# Shaping a minibinder against a bacterial DUF4387 protein

Let's begin with a tryptophan. It sits on a strand of our target, a bacterial DUF4387 domain-containing protein, offering a broad aromatic face among charged and greasy neighbors. Every structure and binding outcome here is computed, and none is measured.

Here is the target: MAKIRDICPHIRSKQAGPFWITIDLWFDGPQAFETYHASPALSPDLFARLFGTDPALVKRIPAPDLNVLKISYPRATSQGGMVERDMHSGQQYVRLLDVELD

And here is the starting minibinder: QREEMKKEFERAFKDFVDDIKKNITLEDIKKVFYKFIKLHRELKKKFGKNEEDRRFLDYIFDYFFDKLQKVIIDLIKRSGNKGFSEQLILFFEF

The predicted pose of the binder on its target:
């Protein structure tokens, strides 16, 4: 098992329009990408648990040519919560860093 | 210190733009993305001890990384998507 922080030298989250968040996982080379990009741990349920999104709406776009996996999900709507604050500005990926992949 | 961080990314971006004169290849794209990722890691080691400087570095990196992606997809589209997979194009567009 290996943590995302050790497998992915770069992770980027951003808003994709007003209703979607994207997270790009840049893997450390083609071998890391092939080994881990389809890990069961990167399930829609992980993103529902961490970010309060609907797992049926989580999308994956692998780009093997760049060893990157894009994950997109709808924004959780909440009032007065952390979701409406700094986590929306690109800090969403922090909860992923210690997730272990098989 | 912030001006130095910004100048490093500006130089790397300018070098990429100056080197891309005709058709961009997948190899060109891979080289430039990994160059930027490596530069970000190196600057974080050198300047990233202070949380405010780390946040600024991440902001400047994201700014140039986004610019880079926009330039690349524009170049791919000008080529008529020739030689590039639909997954790669979708990644840049989504």
């Amino acid at each position: 098992m290996a943590k995302i922080r050790d497998i992915c030298p770069h992770i980027r989250s951003k808003q994709a329009g007003p209703f979607w968040i994207t997270i790009d996982l840049w893997f450390d080379g083609p071998q890391a990408f092939e080994t881990y990009h389809a890990s069961p741990a990167l399930s829609p349920d992980l993103f529902a648990r961490l970010f309060g999104t609907d797992p049926a709406l989580v999308k994956r776009i692998p780009a093997p040519d760049l060893n990157v996996l894009k994950i997109s999900y709808p924004r959780a709507t909440s009032q007065g919560g952390m979701v409406e604050r700094d986590m929306h500005s690109g800090q969403q990926y922090v909860r992923l860093l210690d997730v272990e992949l098989d | 210190q912030r001006e130095e961080m910004k100048k490093e990314f500006e130089r790397a971006f300018k070098d990429f733009v100056d080197d891309i004169k005709k058709n961009i290849t997948l190899e060109d794209i891979k080289k430039v993305f990994y160059k930027f990722i490596k530069l970000h890691r190196e600057l974080k080691k050198k300047f990233g001890k202070n949380e405010e400087d780390r946040r600024f570095l991440d902001y400047i990196f994201d700014y140039f990384f986004d610019k880079l992606q926009k330039v690349i997809i524009d170049l791919i589209k000008r080529s008529g998507n020739k030689g590039f997979s639909e997954q790669l194009i979708l990644f840049f567009e989504f």

That tryptophan is the target's Trp26. Nearby strands carry His10, Arg12, Asp24 and Lys70, and a loop supplies Asp65 and Leu66. The binder meets this surface mainly with helices 2, 3 and 4. We compare each mutant with the best design so far, the template, which changes only when a mutant ranks better.

## 1. F61R

F61R ranks far worse. On binder helix 3, Phe61 rests against the target's His10; with arginine, the calculation finds no reliable binding arrangement. A positive charge probably makes a poor substitute for a ring here, especially near the target's Arg12.

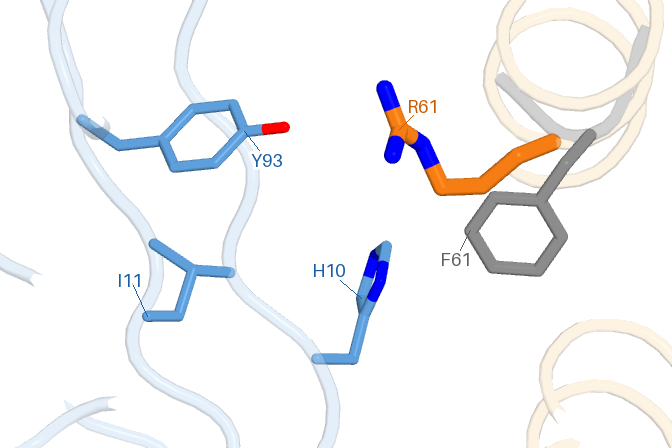
F61R is overlaid on the earlier pose near target His10, Ile11 and Tyr93, with the old side chain gray, the new one orange and target residues blue. The close-ups each come from a single predicted structure, whose polar contacts are dashed; a bond that most other predictions lack is treated as absent in the text.

## 2. R41M/L90P

The calculation disfavors R41M/L90P. Binder position 41 only grazes target Pro9, before and after. Pro90 gives up leucine's contact with target Ile61, and the binder's neighboring Phe91 loses target Asp24, Trp26 and Leu66. Proline may distort helix 4, though the edits are not separated.

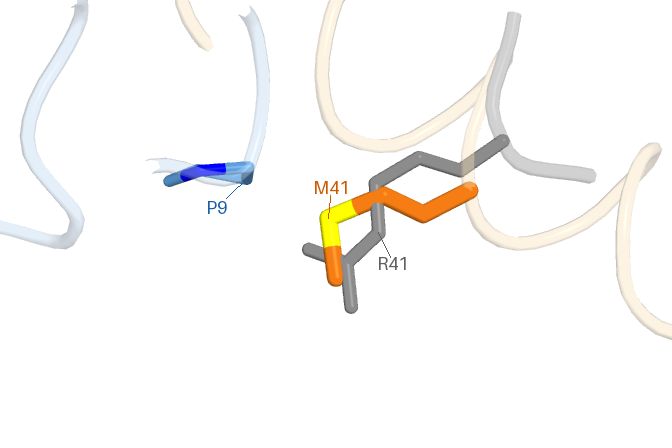
R41M is shown beside target Pro9.

## 3. L26I

With L26I, the ranking is essentially unchanged. Both isomers lean from binder helix 2 onto target Asp65, so branching seems to matter little. Added packing from binder Lys30 and Tyr34 brings no clear predicted gain.

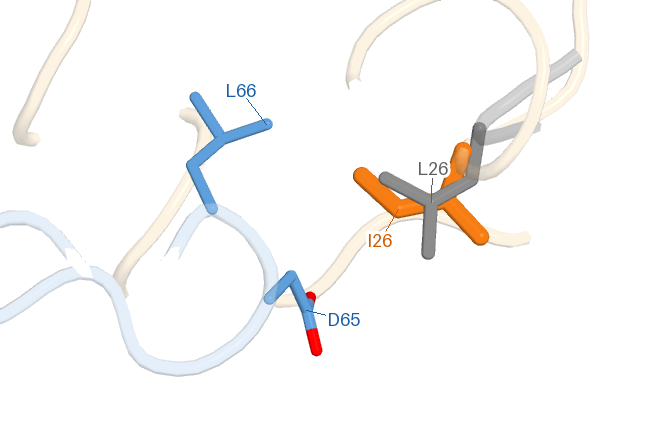
L26I appears with target Asp65 and Leu66.

## 4. K38Y/F94Q

K38Y/F94Q ranks better and becomes the template. Neither side chain at binder position 38 holds a consistent contact here. At the binder's tail, glutamine keeps phenylalanine's contacts with target Ile61 and Lys70 but drops Lys59 and Ser72. These contacts don't explain the gain.

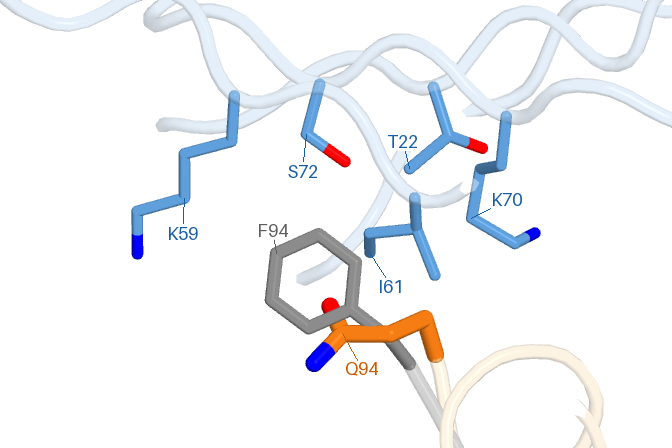
F94Q is drawn with target Thr22, Lys59, Ile61, Lys70 and Ser72.

## 5. K30H/Q87W

For K30H/Q87W, the modelled interaction gets much weaker. The binder's Lys30 and Gln87 only skim the target; their replacements settle against its Leu66 and Pro64, respectively. Closer contact accompanies a worse result, perhaps because rigid rings fit poorly around this loop.

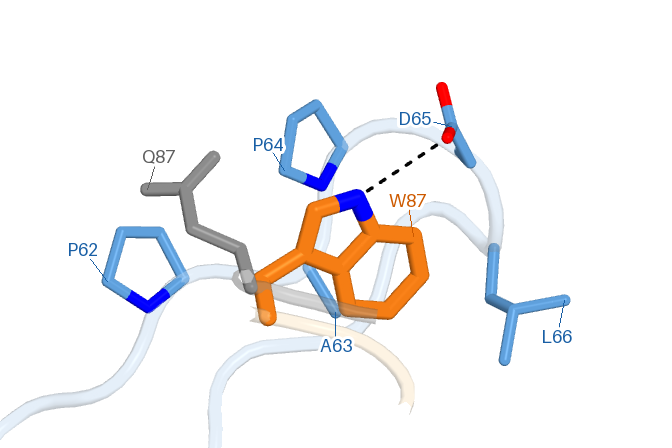
Q87W is shown with the target stretch from Pro62 to Leu66.

## 6. Q69G

Q69G is expected to hurt. Binder Gln69 merely brushes target Arg12, and glycine has no lasting contact. Helix 2 also loses packing on target Pro9 and Leu66. Glycine may loosen helix 3, with effects reaching beyond its own position.

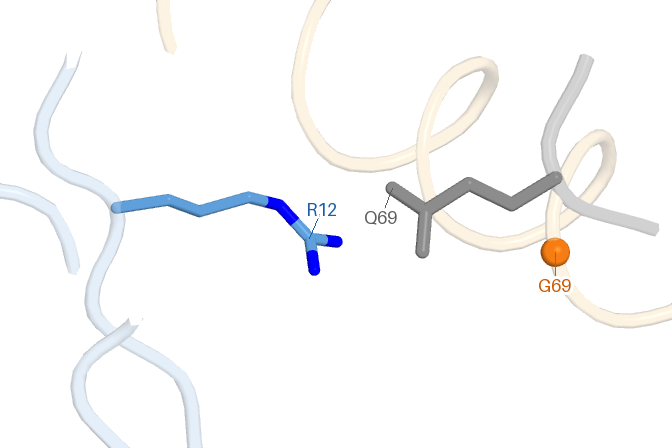
Q69G appears beside target Arg12.

## 7. D66Y/Q87F

D66Y/Q87F ranks worse. Binder Asp66 forms a salt bridge with target Arg12, while tyrosine finds no stable partner. Phe87 lies against target Ala63, replacing glutamine's glancing contacts, and binder Ser85 loses its hydrogen bond to target Asp65. Either polar loss could contribute.

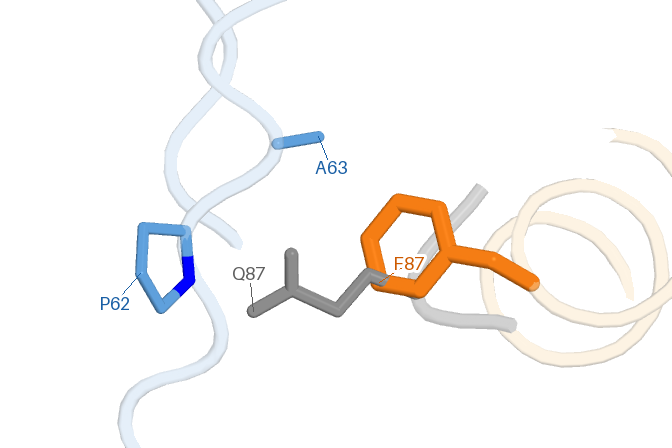
Q87F is shown near target Pro62 and Ala63, with the old binder overlaid on the new pose.

## 8. Q69E

The calculation favors Q69E, and we carry it forward. Where binder Gln69 just brushes target Arg12, glutamate makes a salt bridge with target Lys14. It also approaches the like charge of target Asp24, but the attraction apparently outweighs that cost. Binder Phe65 gains packing on Arg12 too.

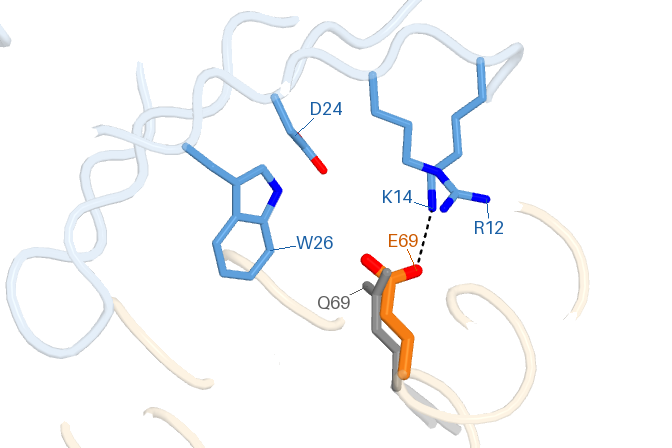
Q69E is drawn with target Arg12, Lys14, Asp24 and Trp26.

## 9. S85R/Q87I

S85R/Q87I leaves the ranking about level. In the binder's loop, arginine gives up serine's hydrogen bond to target Asp65 and finds no replacement, despite their opposite charges. Position 87 shifts its packing from target Pro64 to Leu66. Greasy contact there may offset the loss.

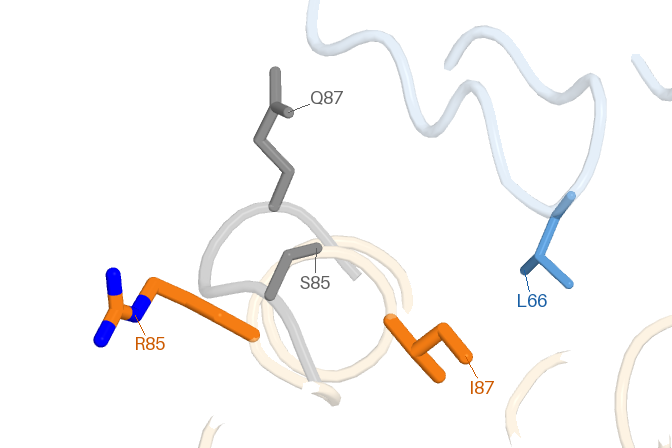
Q87I and S85R appear near target Leu66, with the old binder overlaid on the new pose.

## 10. F65Y/F92Y

F65Y/F92Y is strongly disfavored by the calculation. Binder Phe65 lies against target His10, Arg12 and Trp26; tyrosine loses His10 while hydrogen-bonding to Asp24 and Trp26. Position 92 stays on target Leu66, but binder Tyr34 loses its bonds to that loop's backbone. The new bonds may not repay the cost of burying hydroxyls.

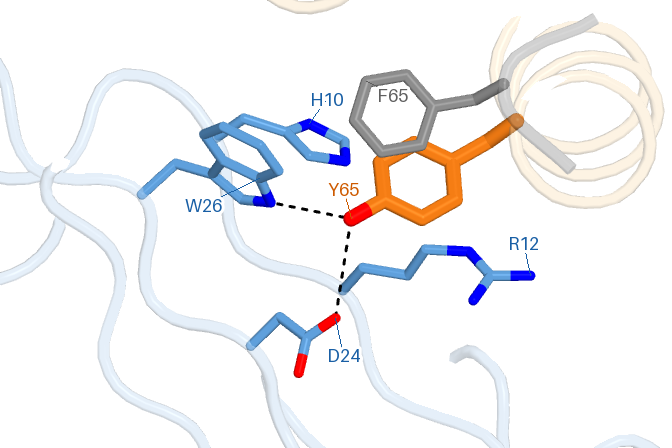
F65Y is shown with target His10, Arg12, Asp24 and Trp26.

## 11. K30H/Y38I

K30H/Y38I ranks worse. Binder position 30 contacts target Leu66 either way. In the current template, binder Tyr38 reaches target Pro9 and hydrogen-bonds to Asp28; isoleucine, shorter and without a hydroxyl, does neither. That loss is a plausible cause, but both mutants containing His30 also fare poorly.

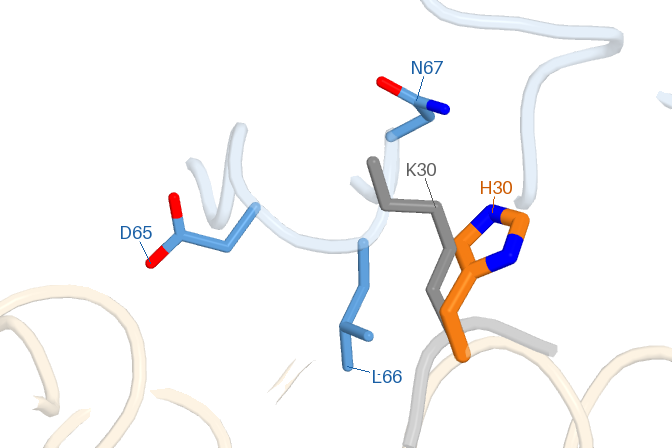
K30H appears with target Asp65, Leu66 and Asn67.

## 12. I37F/D62N

With I37F/D62N, the modelled interaction gets stronger, giving us a new template. Binder Phe37 lets go of target Pro9 but keeps isoleucine's contacts with His10 and Trp26, plausibly good partners for a ring. Binder Asp62 has by now only slight contact with target Arg12; asparagine hydrogen-bonds to both Arg12 and the Ser13 backbone. An amide can donate as well as accept, which may suit this strand. Either edit could be responsible.

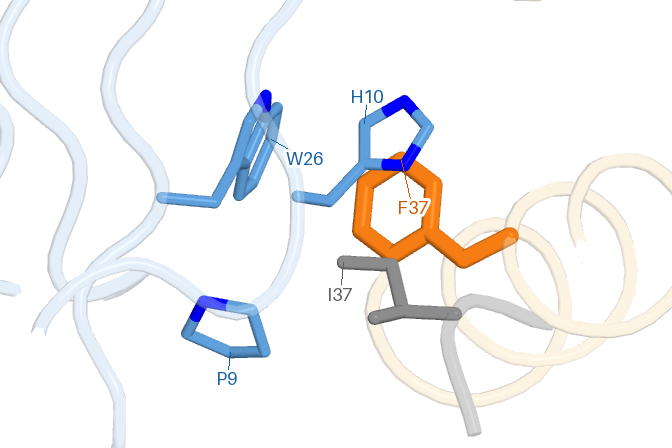
I37F is drawn with target Pro9, His10 and Trp26.

## 13. L90N/F91W

L90N/F91W is expected to help, and we keep both edits. On binder helix 4, Asn90 retains little of leucine's contact with target Ile61. Trp91 reaches that residue instead, keeps phenylalanine's packing on target Asp24, Trp26, Ala63, Val68 and Lys70, and adds a hydrogen bond from its backbone to Lys70. The larger ring may fill this patch better, though it is never tested alone.

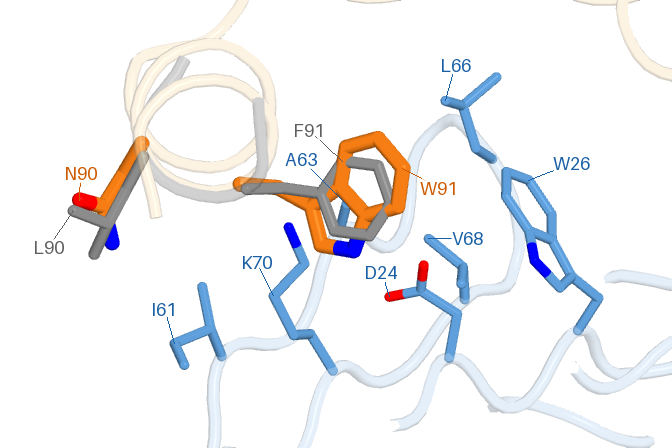
F91W and L90N are shown with target Asp24, Trp26, Ile61, Ala63, Leu66, Val68 and Lys70.

## 14. Y59D/D66T

Y59D/D66T ranks about the same. Binder position 59 moves from target Asp86 and Met87 to His88. At binder position 66, salt bridges to target Arg12 and Lys14 give way to a hydrogen bond with Arg12. A neutral polar partner may suffice, unless the edits offset each other.

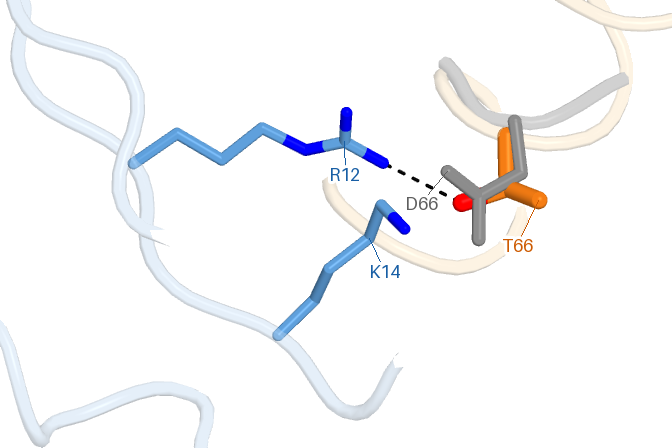
D66T appears with target Arg12 and Lys14.

## 15. F33Y/S85N

The modelled interaction weakens sharply with F33Y/S85N. Binder Asn85 preserves serine's hydrogen bond to target Asp65. Binder Phe33 spans target Trp26 and Leu66, but tyrosine keeps only Trp26, and binder Ile29 loses Leu66 as well. The extra hydroxyl may crowd this greasy spot, although Asn85 could share the blame.

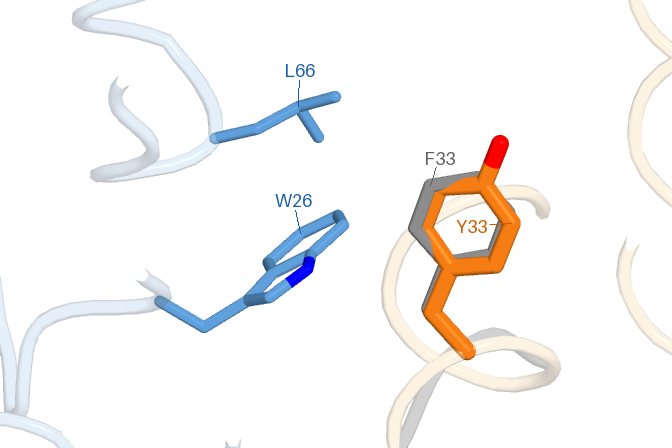
F33Y is drawn with target Trp26 and Leu66.

## 16. R41E/D58N

R41E/D58N makes little difference to the ranking. Binder position 41 stays peripheral, grazing target His10 instead of Pro9. Binder Asp58 hydrogen-bonds to target Gln91 and Tyr93, while asparagine scarcely reaches Gln91. Those bonds appear dispensable in this combination.

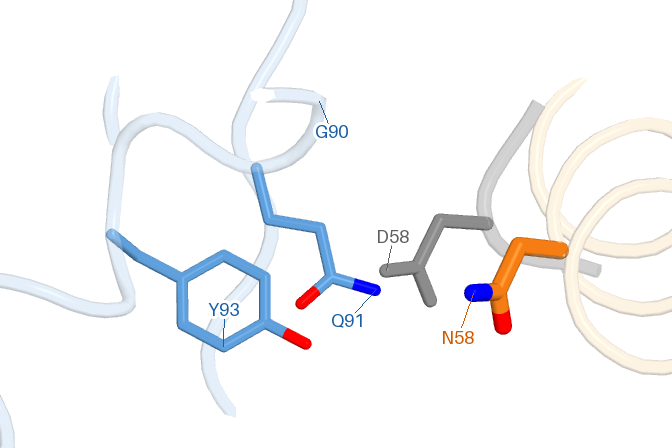
D58N is shown with target Gly90, Gln91 and Tyr93.

## 17. F33H/Q94M

F33H/Q94M ranks level with the template. Binder His33 has only faint contact with target Trp26 and Leu66, where phenylalanine sits snugly, and Met94 keeps glutamine's contact with target Ile61. New contacts from binder Arg55 and Asp58 may compensate. So polarity alone is unlikely to explain the earlier Tyr33 result.

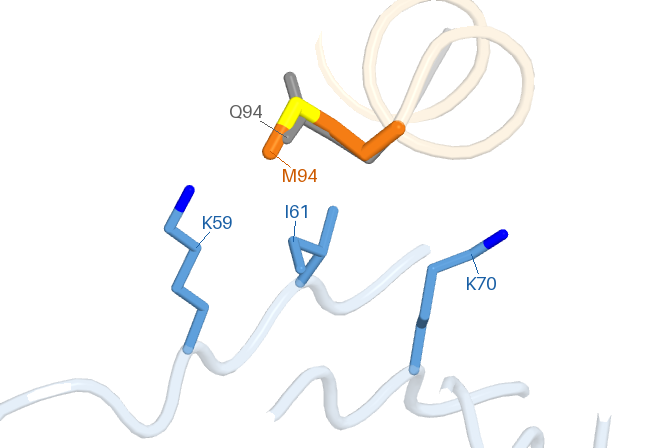
Q94M appears with target Lys59, Ile61 and Lys70.

## What the predictions favor

The best design is mutant 13, carrying I37F/K38Y/D62N/Q69E/L90N/F91W/F94Q. It ranks far better than the start, and its interface is predicted with confidence.

Its sequence is: QREEMKKEFERAFKDFVDDIKKNITLEDIKKVFYKFFYLHRELKKKFGKNEEDRRFLDYIFNYFFDKLEKVIIDLIKRSGNKGFSEQLINWFEQ

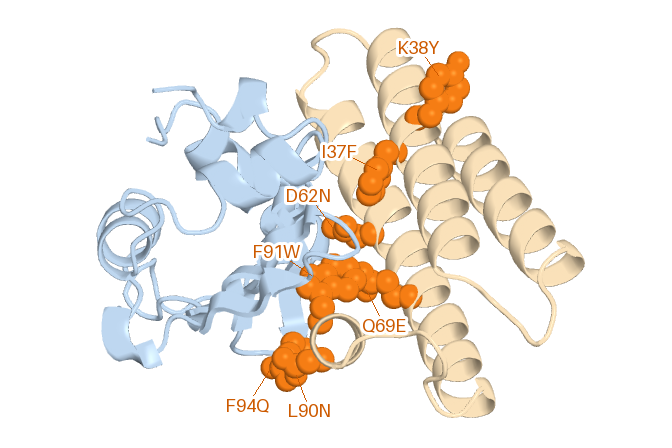
The final complex shows the target in pale blue, the binder in pale orange and side chains that differ from the start as orange spheres.

So what does this target want? The predictions favor aromatic rings around its Trp26 and His10, supplied by binder Phe33, Phe37, Phe61 and Phe65, with Trp91 spreading toward target Ile61, Val68 and Lys70. The target's Leu66 takes greasy contacts from binder Leu26, Ile29, Phe33 and Leu88.

Along the target's Arg12, Ser13 and Lys14, they favor polar partners on binder helix 3: an amide at 62, an acid or perhaps threonine at 66, and glutamate at 69, the only edit to improve the ranking alone. Binder positions 26, 41, 58, 59 and 94 look more forgiving.

The clearest things to avoid are arginine at binder position 61 and glycine at 69. Paired edits also argue, less firmly, against proline at 90, histidine at 30, isoleucine at 38, large rings at 66 or 87, and tyrosine at 33, 65 or 92. Throughout these predictions, an added contact is no guarantee of a better design.